# An antibody Fv against the S1 motif domain of Rickettsia typhi bS1

The binder covers a patch of β-strands and flanking loops on the S1 motif domain of small ribosomal subunit protein bS1 from Rickettsia typhi. This surface mixes exposed phenylalanines and valines with polar and charged residues.

Target sequence: GEFVDGTIFGRVKGGFTVDLSGVVAFLPGSQVDVRPIKDPTSIMNIKQPFKILSMDKKLGNIVVSRR

Starting Fv: VH: EVQLVESGGGLVQPGGSLRLSCAASGFDFTVPYMNWVRQAPGKGLEWVGEIRTKAKSYTTHYAESVKGRFTISRDDSKNSLYLQMNSLKTEDTAVYYCARKEYVLVRGLLRLGPFDPWGQGTTVTVSS VL: DIVMTQTPLSLSVTPGQPASISCKSSQSLLDRYGFTSLNWVLQKPGQSPQRLIYEVSNRFSGVPDRFSGSGSGTDFTLKISRVEAEDVGVYYCMQTRKGTTFGQGTKLEIK

Modelled complex:
């Protein structure tokens, strides 16, 4: 449940990919904002804070949320 | 817009050398692994090699057919990928594509997937 | 290296009819975590290759639902339920479990 800086760099079905200083995390579409965003390019390629929701230690997968 | 543009192709004699470049734009170039894929005239796709990121110490992997002759490098400050081709053979004649390894979501987990985007390619002809 | 073998290498189909392409790998593409790194790529005439299907059966955004992938382990199939003129091109299976290798390609043409 910590906050880290990251940059949204890509889109996948169901959300976005986020770079956390060389570690890639998944941002679910439901975790982007309290309301749906119409133009996803407005939040891409911008350094911004994310909250870590979960980490899969075995597979190294990280899920984050955007406030 | 996400884009990859190859350059540096041309005509070269067997035994010669050539350096290809791939300029990236529209995404954070430092994040993805980058690849070269080639296609000989009238033939199928052949993977050439991959270079990983700074976090992975820029490690490289090559197809057996080019190992020892080709070197992949990247310059993250210039958003550029390179392929140095030495000791060229006629069978190296091909269109060379650069390609970004993408991520896909599978059962809620991010996995390395195939390539997107691909560049438009640059043609290398190795002929006497 | 994992060798990928496609059959047929060429396929001529009447518009509106189904098409089926087989891809076999020399080693299982199933990893210890249950993921199968088999993808399909399409190269339309005069164009760069483009992504089609990942993880055996998942279509990328924009890929029509007439395309479906199936299979497991070493045996995989790409099916097009009703071939259209825009589907012409060369289809490659592509493994990403150990390095990257492509099948030989299957050229799809309209009769």
């Amino acid at each position: 449940g910590e906050f880290v800086d990251g940059t949204i760099f890509g889109r996948v079905k169901g959300g976005f990919t986020v770079d956390l200083s060389g570690v890639v995390a998944f941002l679910p579409g439901s975790q982007v904002d309290v309301r749906p965003i119409k133009d996803p390019t407005s939040i891409m390629n911008i350094k911004q804070p994310f909250k870590i929701l979960s980490m899969d230690k075995k597979l190294g997968n990280i899920v984050v949320s955007r406030r | 817009e996400v884009q990859l543009v190859e350059s540096g192709g041309g005509l070269v004699q067997p035994g010669g050398s050539l350096r290809l470049s791939c300029a990236a734009s529209g995404f954070d170039f430092t994040v993805p692994y980058m690849n070269w894929v080639r296609q000989a005239p009238g033939k199928g796709l052949e993977w050439v090699g991959e270079i990983r990121t700074k976090a992975k110490s820029y490690t490289t992997h090559y197809a057996e057919s080019v190992k020892g002759r080709f070197t992949i490098s990247r310059d993250d400050s210039k958003n550029s990928l390179y392929l140095q081709m030495n000791s060229l053979k006629t069978e190296d004649t091909a269109v060379y594509y650069c390609a970004r390894k993408e991520y896909v979501l599978v059962r809620g987990l991010l996995r390395l997937g195939p390539f997107d985007p691909w560049g438009q390619g640059t043609t290398v002809t190795v002929s006497s | 290296d994992i060798v990928m073998t496609q059959t047929p290498l060429s396929l001529s189909v009447t518009p509106g009819q189904p098409a089926s392409i087989s891809c076999k790998s020399s080693q299982s593409l199933l990893d210890r975590y249950g993921f199968t790194s088999l993808n399909w790529v399409l190269q339309k005439p005069g164009q760069s290759p483009q992504r089609l299907i990942y993880e055996v059966s998942n279509r990328f955004s924009g890929v029509p639902d007439r395309f479906s992938g199936s299979g497991s382990g070493t045996d995989f199939t790409l099916k097009i339920s009703r071939v259209e003129a825009e589907d012409v091109g060369v289809y490659y299976c592509m493994q990403t479990r150990k390095g990257t290798t492509f099948g030989q390609g299957t050229k799809l043409e309209i009769k």

Numbering runs sequentially along each chain rather than following an antibody scheme. All structures and binding changes here are computed, not measured in a laboratory. Each trial mutates the parent, meaning the best design so far.

## The rim and the CDR-H3 core

Trial 1 combines heavy-chain p.Phe27Leu with light-chain p.Phe35Gly. Heavy-chain Phe27 grazes target Asn45, while light-chain Phe35 has no lasting contact. The variant ranks level with the parent, which stays. Neither replacement engages the target, suggesting that both rings are dispensable here.

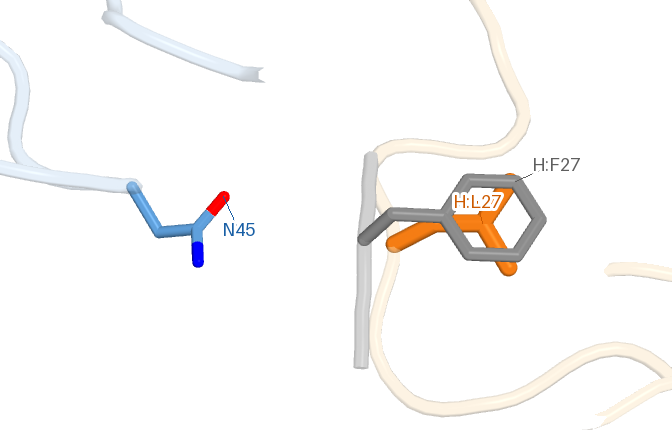
Heavy-chain p.Phe27Leu near target Asn45, with the old side chain gray, the new one orange and the target blue. Here and below, any dashes link polar atoms that lie close in one sampled model; only those that persist from model to model count as bonds in the text.

Trial 2, heavy-chain p.Leu109Phe/p.Leu110Gln, alters CDR-H3. Leu109 rests against target Leu59 and Asn61; Leu110 contacts target Val12, Thr17, Ala25 and Phe26 and makes a backbone hydrogen bond to Asn61. The modelled interface deteriorates. No reliable pose emerges, but glutamine may suit the largely nonpolar surroundings of position 110 poorly.

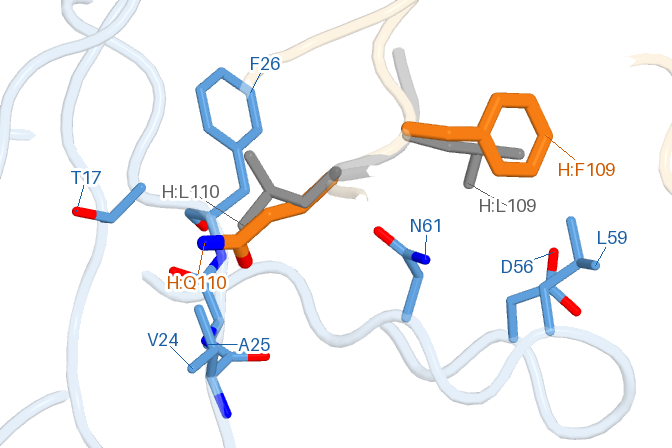
Heavy-chain p.Leu109Phe/p.Leu110Gln overlaid on the parent's pose, near target Phe26, Leu59 and Asn61.

In trial 3, heavy-chain p.Glu102Ala/p.Leu105Phe replaces a glutamate without stable contacts and a leucine lying against target Val12 and Phe26. The pair ranks lower. Its placement is uncertain, and this trial alone cannot separate the mutations.

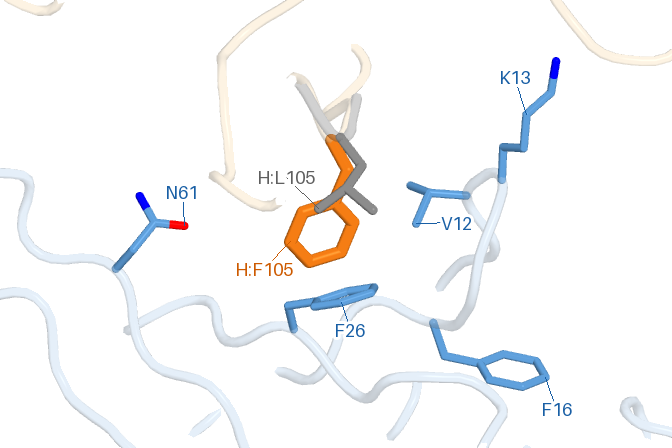
Heavy-chain p.Leu105Phe overlaid on the parent's pose, near target Val12, Lys13 and Phe26.

Trial 4 makes heavy-chain p.Leu110Glu alone, changing the leucine seated among target Val12, Thr17, Ala25 and Phe26. It is computed to be unfavorable. There is no trustworthy pose, but burying a carboxylate here would probably strip away its water without supplying a countercharge.

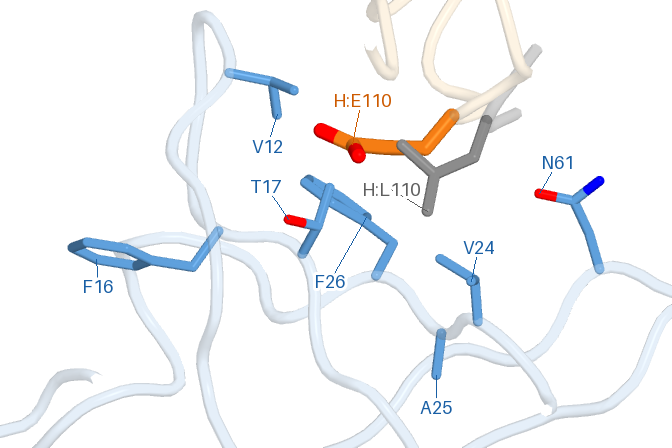
Heavy-chain p.Leu110Glu overlaid on the parent's pose, among target Val12, Thr17 and Phe26.

Trial 5 is heavy-chain p.Val31Trp/p.Leu105Trp. Val31, in CDR-H1, touches target Phe9 and Asp19, while Leu105 meets target Val12 and Phe26. The variant comes out behind in the prediction. Its contacts are unresolved; either tryptophan could be too bulky.

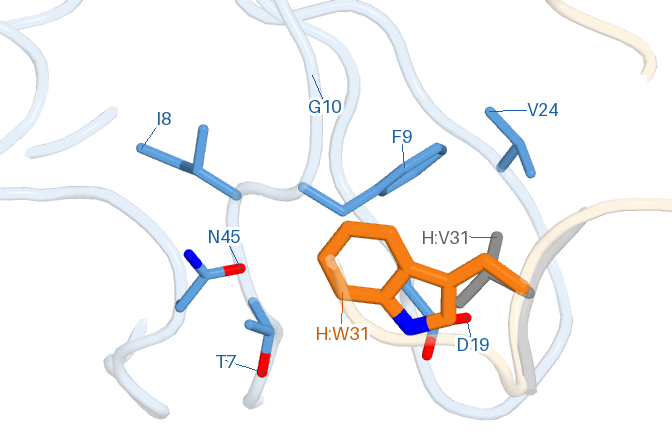
Heavy-chain p.Val31Trp overlaid on the parent's pose, near target Phe9 and Asp19.

Heavy-chain p.Tyr103His/p.Leu110Trp, trial 6, changes the tyrosine covering target Phe9, Thr17 and Val24 and the leucine beside target Phe26. It is predicted to bind worse. Without a dependable pose, reduced packing by histidine and crowding by tryptophan both remain plausible.

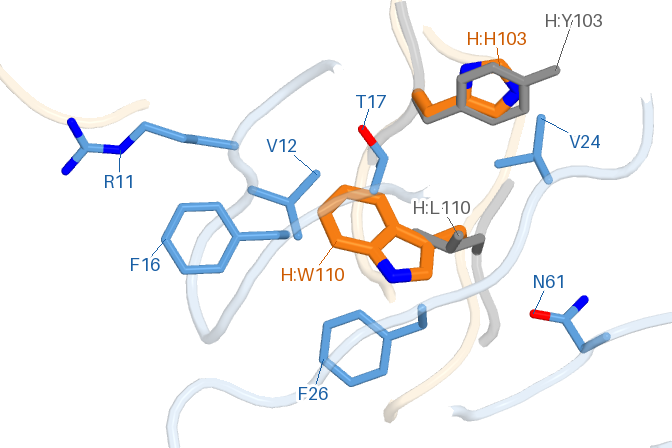
Heavy-chain p.Tyr103His/p.Leu110Trp overlaid on the parent's pose, near target Thr17, Val24 and Phe26.

Trial 7 isolates heavy-chain p.Leu105Phe at the contact with target Val12 and Phe26. It ranks lower, so this mutation could account for trial 3 by itself. The geometry is uncertain, but a rigid ring may fit poorly here despite being hydrophobic.

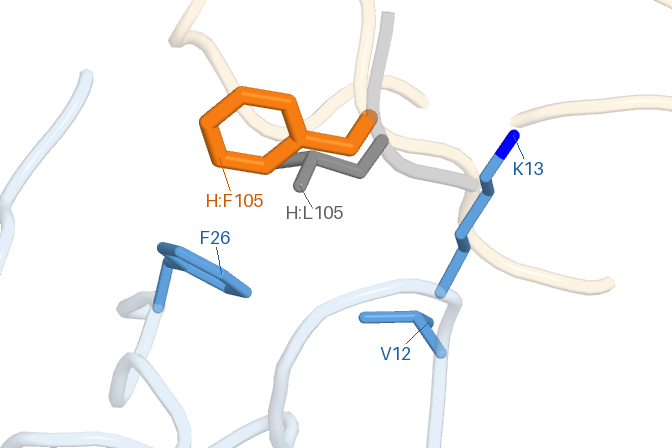
Heavy-chain p.Leu105Phe beside target Val12, Lys13 and Phe26.

Trial 8 pairs heavy-chain p.Tyr103Ala with light-chain p.Phe35Pro. Only the tyrosine has steady contacts, with target Phe9, Thr17 and Val24. The modelled interface deteriorates, and the starting design remains the parent. No clear pose results; alanine probably gives up aromatic packing, though proline could also distort CDR-L1.

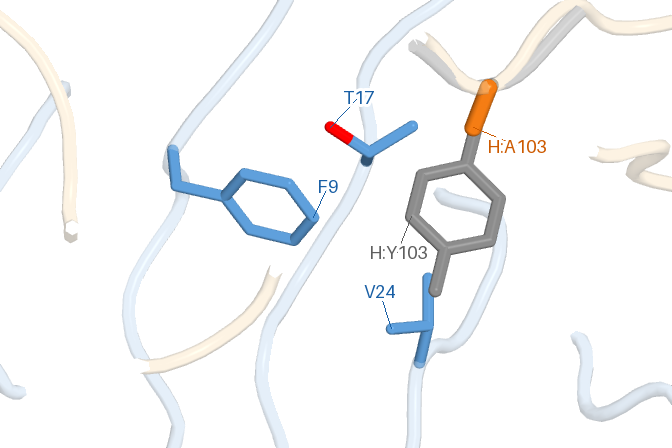
Heavy-chain p.Tyr103Ala overlaid on the parent's pose, facing target Phe9, Thr17 and Val24.

## The target loops around Lys13 and Leu59

Trial 9, heavy-chain p.Leu105Gln, again replaces the leucine against target Val12 and Phe26. The modelled interface improves, and this variant becomes the parent. Glutamine keeps both contacts and adds a hydrogen bond to the backbone of target Lys13, although heavy-chain Leu109 loses touch with target Leu59. Its slender stem likely supplies packing while its amide satisfies a polar group in the loop.

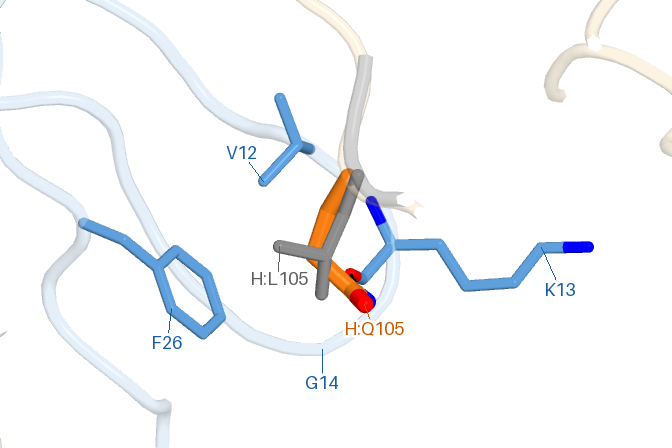
Heavy-chain p.Leu105Gln with target Val12, Lys13, Gly14 and Phe26.

Trial 10 joins heavy-chain p.Gln105Phe to light-chain p.Tyr54Asp. The glutamine bonds to target Lys13, which the framework tyrosine only brushes. The variant ranks far lower. It cannot be placed reliably, but phenylalanine lacks the amide for that bond, and the aspartate may add its own cost.

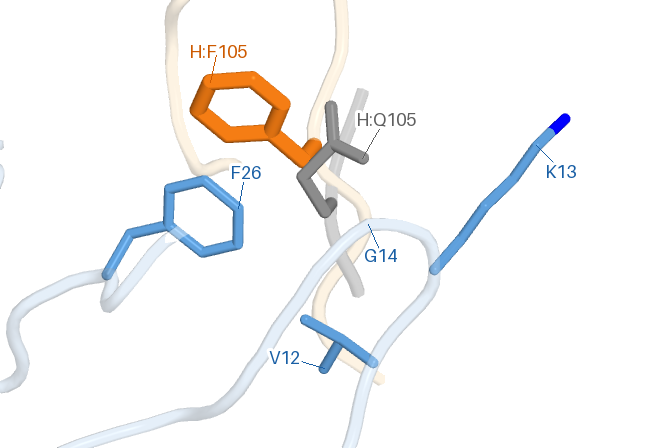
Heavy-chain p.Gln105Phe with target Val12, Lys13, Gly14 and Phe26.

In trial 11, heavy-chain p.Leu109Met accompanies light-chain p.Tyr33Phe. The leucine contacts target Asn61, and the tyrosine lies against target Leu59. Together the mutations are computed to be unfavorable. With no settled pose, the contacts do not explain why these conservative changes matter.

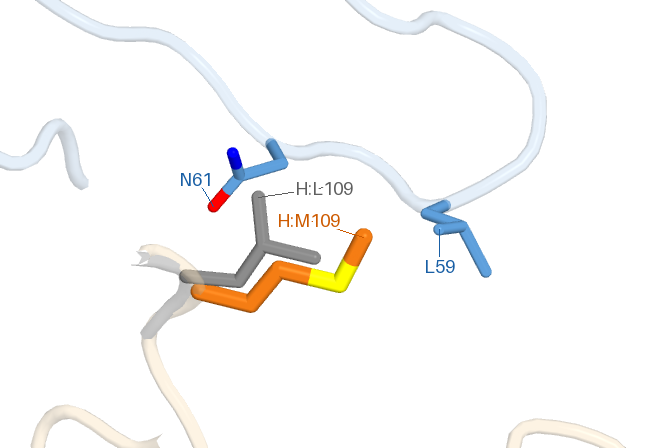
Heavy-chain p.Leu109Met beside target Leu59 and Asn61.

## The strand face around target Phe9, Thr17 and Asp19

Trial 12 makes heavy-chain p.Val31Met, where valine touches target Phe9 and Asp19. It comes out ahead in the prediction and is carried forward. Methionine keeps the same partners, and heavy-chain Tyr103 picks up its intermittent contact with target Thr17. A longer, flexible side chain may follow this surface more closely.

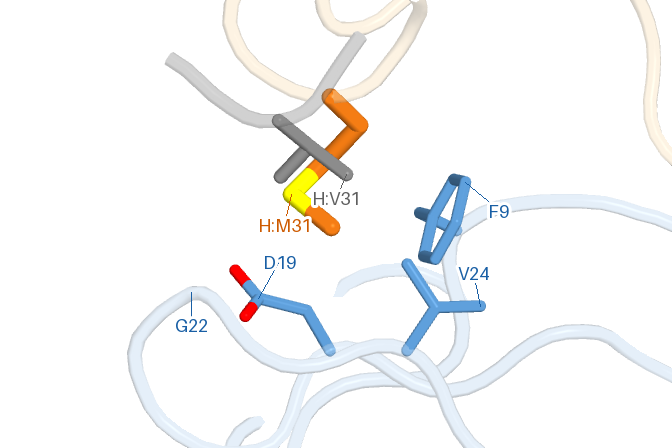
Heavy-chain p.Val31Met with target Phe9, Asp19, Gly22 and Val24.

Trial 13 is heavy-chain p.Asp28Thr/p.Leu110Ile. Asp28 sits near the likewise negative target Asp19; Leu110 contacts target Val12, Thr17 and Phe26, with its backbone bond to Asn61. The variant is predicted to bind better and becomes the parent. Thr28 lightly touches target Phe9 and Asn45. Ile110 keeps the packing and adds target Val24, but the hydrogen bond disappears, as does the contact between heavy-chain Tyr103 and target Thr17. Relief of charge repulsion is a plausible reason, though neither mutation is tested alone.

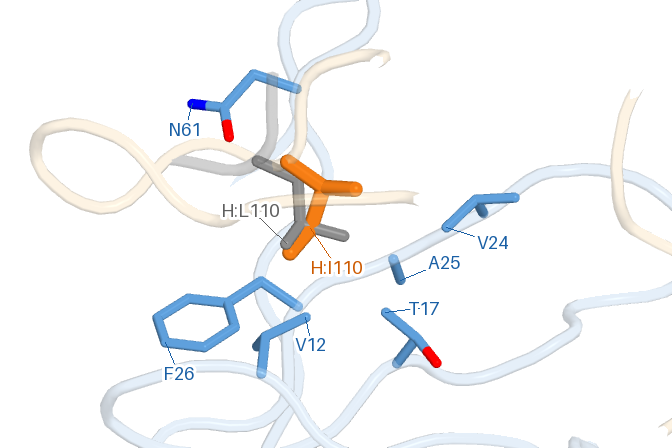
Heavy-chain p.Leu110Ile among target Val12, Thr17, Val24 and Phe26.

Trial 14 revisits both sites with heavy-chain p.Thr28Ser/p.Ile110Tyr. The threonine skims target Phe9 and Asn45, while the isoleucine nestles among target Val12, Thr17, Val24 and Phe26. The modelled interface deteriorates sharply. No dependable pose remains; an oversized tyrosine seems a likelier cause than trimming a peripheral threonine.

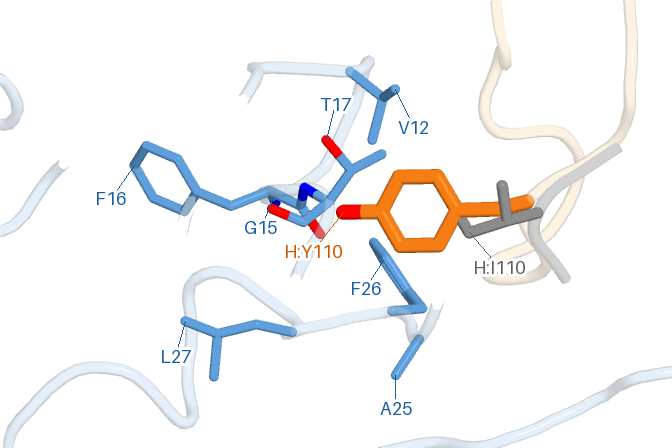
Heavy-chain p.Ile110Tyr overlaid on the parent's pose, near target Val12, Thr17 and Phe26.

Heavy-chain p.Pro32Phe/p.Ala55Ile makes up trial 15. Pro32 has no persistent contact, and Ala55, in CDR-H2, meets target Gly22. The pair ranks higher and is kept. Phe32 now lies against target Phe9, Ile55 spans target Gly22 and Val23, and heavy-chain Met31 also reaches Gly22. Broader nonpolar coverage probably helps, although each mutation's share is unknown.

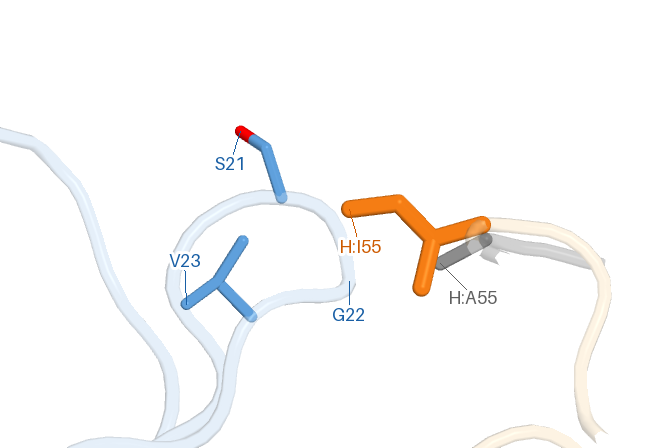
Heavy-chain p.Ala55Ile beside target Ser21, Gly22 and Val23.

Trial 16, heavy-chain p.Tyr103Trp, enlarges the ring on target Phe9 and Val24. The ranking is essentially unchanged, so the parent stays. Tryptophan keeps both partners, and heavy-chain Ile110 regains a fluctuating contact with target Val24. Either large aromatic residue seems adequate.

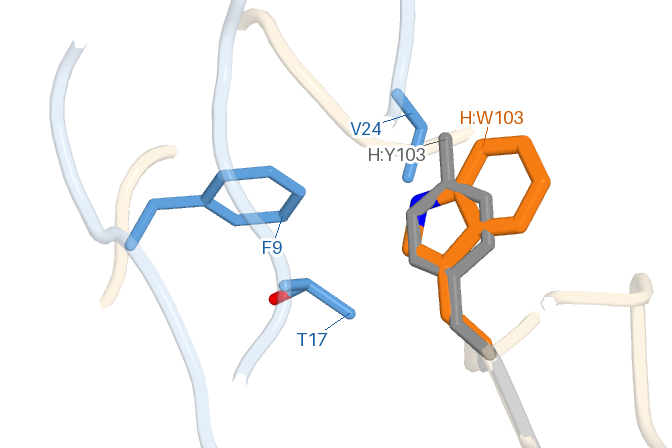
Heavy-chain p.Tyr103Trp with target Phe9, Thr17 and Val24.

Trial 17 uses heavy-chain p.Phe32Tyr to add a hydroxyl to another ring touching target Phe9. It comes out about even in the prediction and is not kept. The contact persists, and heavy-chain Tyr103 again reaches target Thr17, but the hydroxyl apparently adds little.

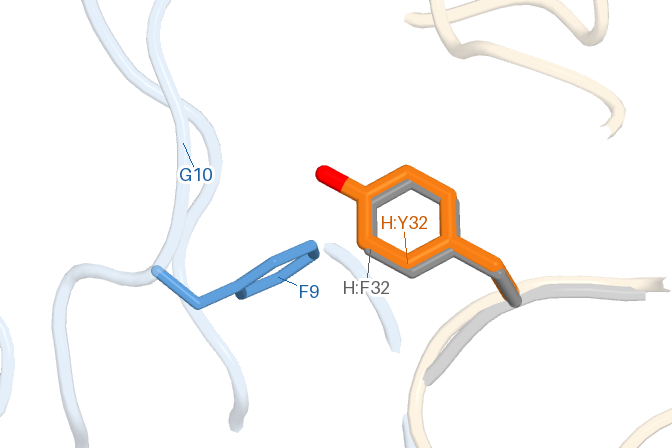
Heavy-chain p.Phe32Tyr beside target Phe9 and Gly10.

In trial 18, heavy-chain p.Leu109Tyr/p.Ile110Leu changes the leucine on target Asn61 and the isoleucine on target Val12, Thr17 and Phe26. Predicted binding is about the same, and the parent is retained. Tyr109 touches target Leu59 and Asn61, Leu110 keeps the packing and restores the backbone bond, and heavy-chain Tyr103 meets target Thr17. Extra contacts thus need not raise the ranking. The result also hints that position 110 drives trial 2 and position 28 drives trial 13.

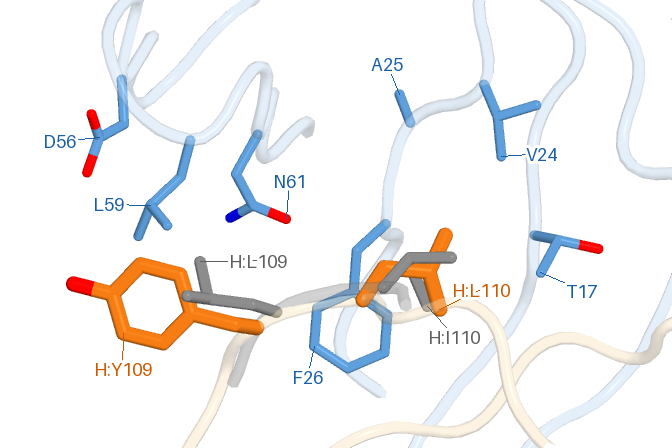
Heavy-chain p.Leu109Tyr/p.Ile110Leu near target Thr17, Phe26, Leu59 and Asn61.

## The whole interface

The best design is that of trial 15, carrying heavy-chain p.Asp28Thr/p.Val31Met/p.Pro32Phe/p.Ala55Ile/p.Leu105Gln/p.Leu110Ile. It ranks far higher than the start, with a confidently predicted interface.

Its sequence: VH: EVQLVESGGGLVQPGGSLRLSCAASGFTFTMFYMNWVRQAPGKGLEWVGEIRTKIKSYTTHYAESVKGRFTISRDDSKNSLYLQMNSLKTEDTAVYYCARKEYVQVRGLIRLGPFDPWGQGTTVTVSS VL: DIVMTQTPLSLSVTPGQPASISCKSSQSLLDRYGFTSLNWVLQKPGQSPQRLIYEVSNRFSGVPDRFSGSGSGTDFTLKISRVEAEDVGVYYCMQTRKGTTFGQGTKLEIK

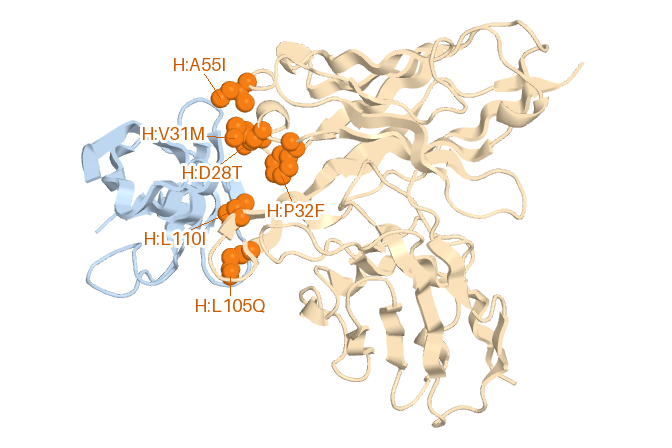
The final complex, with the target pale blue, the binder pale orange and side chains that differ from the start as orange spheres.

The predictions favor a closely fitted CDR-H3. Heavy-chain position 110 suits leucine or isoleucine against target Val12, Thr17 and Phe26, and position 103 suits tyrosine or tryptophan over target Phe9 and Val24. Heavy-chain position 105 does best with glutamine, which packs while bonding to the backbone of target Lys13.

Around this core, the favored design covers target Phe9 and the Gly22 loop with heavy-chain Met31, an aromatic residue at 32 and Ile55, the latter two introduced together. Heavy-chain Leu109 meets target Asn61, and light-chain Tyr33 lies against target Lys58 and Leu59.

The predictions argue most directly against phenylalanine at heavy-chain 105 and glutamate at heavy-chain 110. Paired mutations suggest, less firmly, avoiding glutamine or large rings at heavy-chain 110, smaller residues at heavy-chain 103, and a negative charge near target Asp19.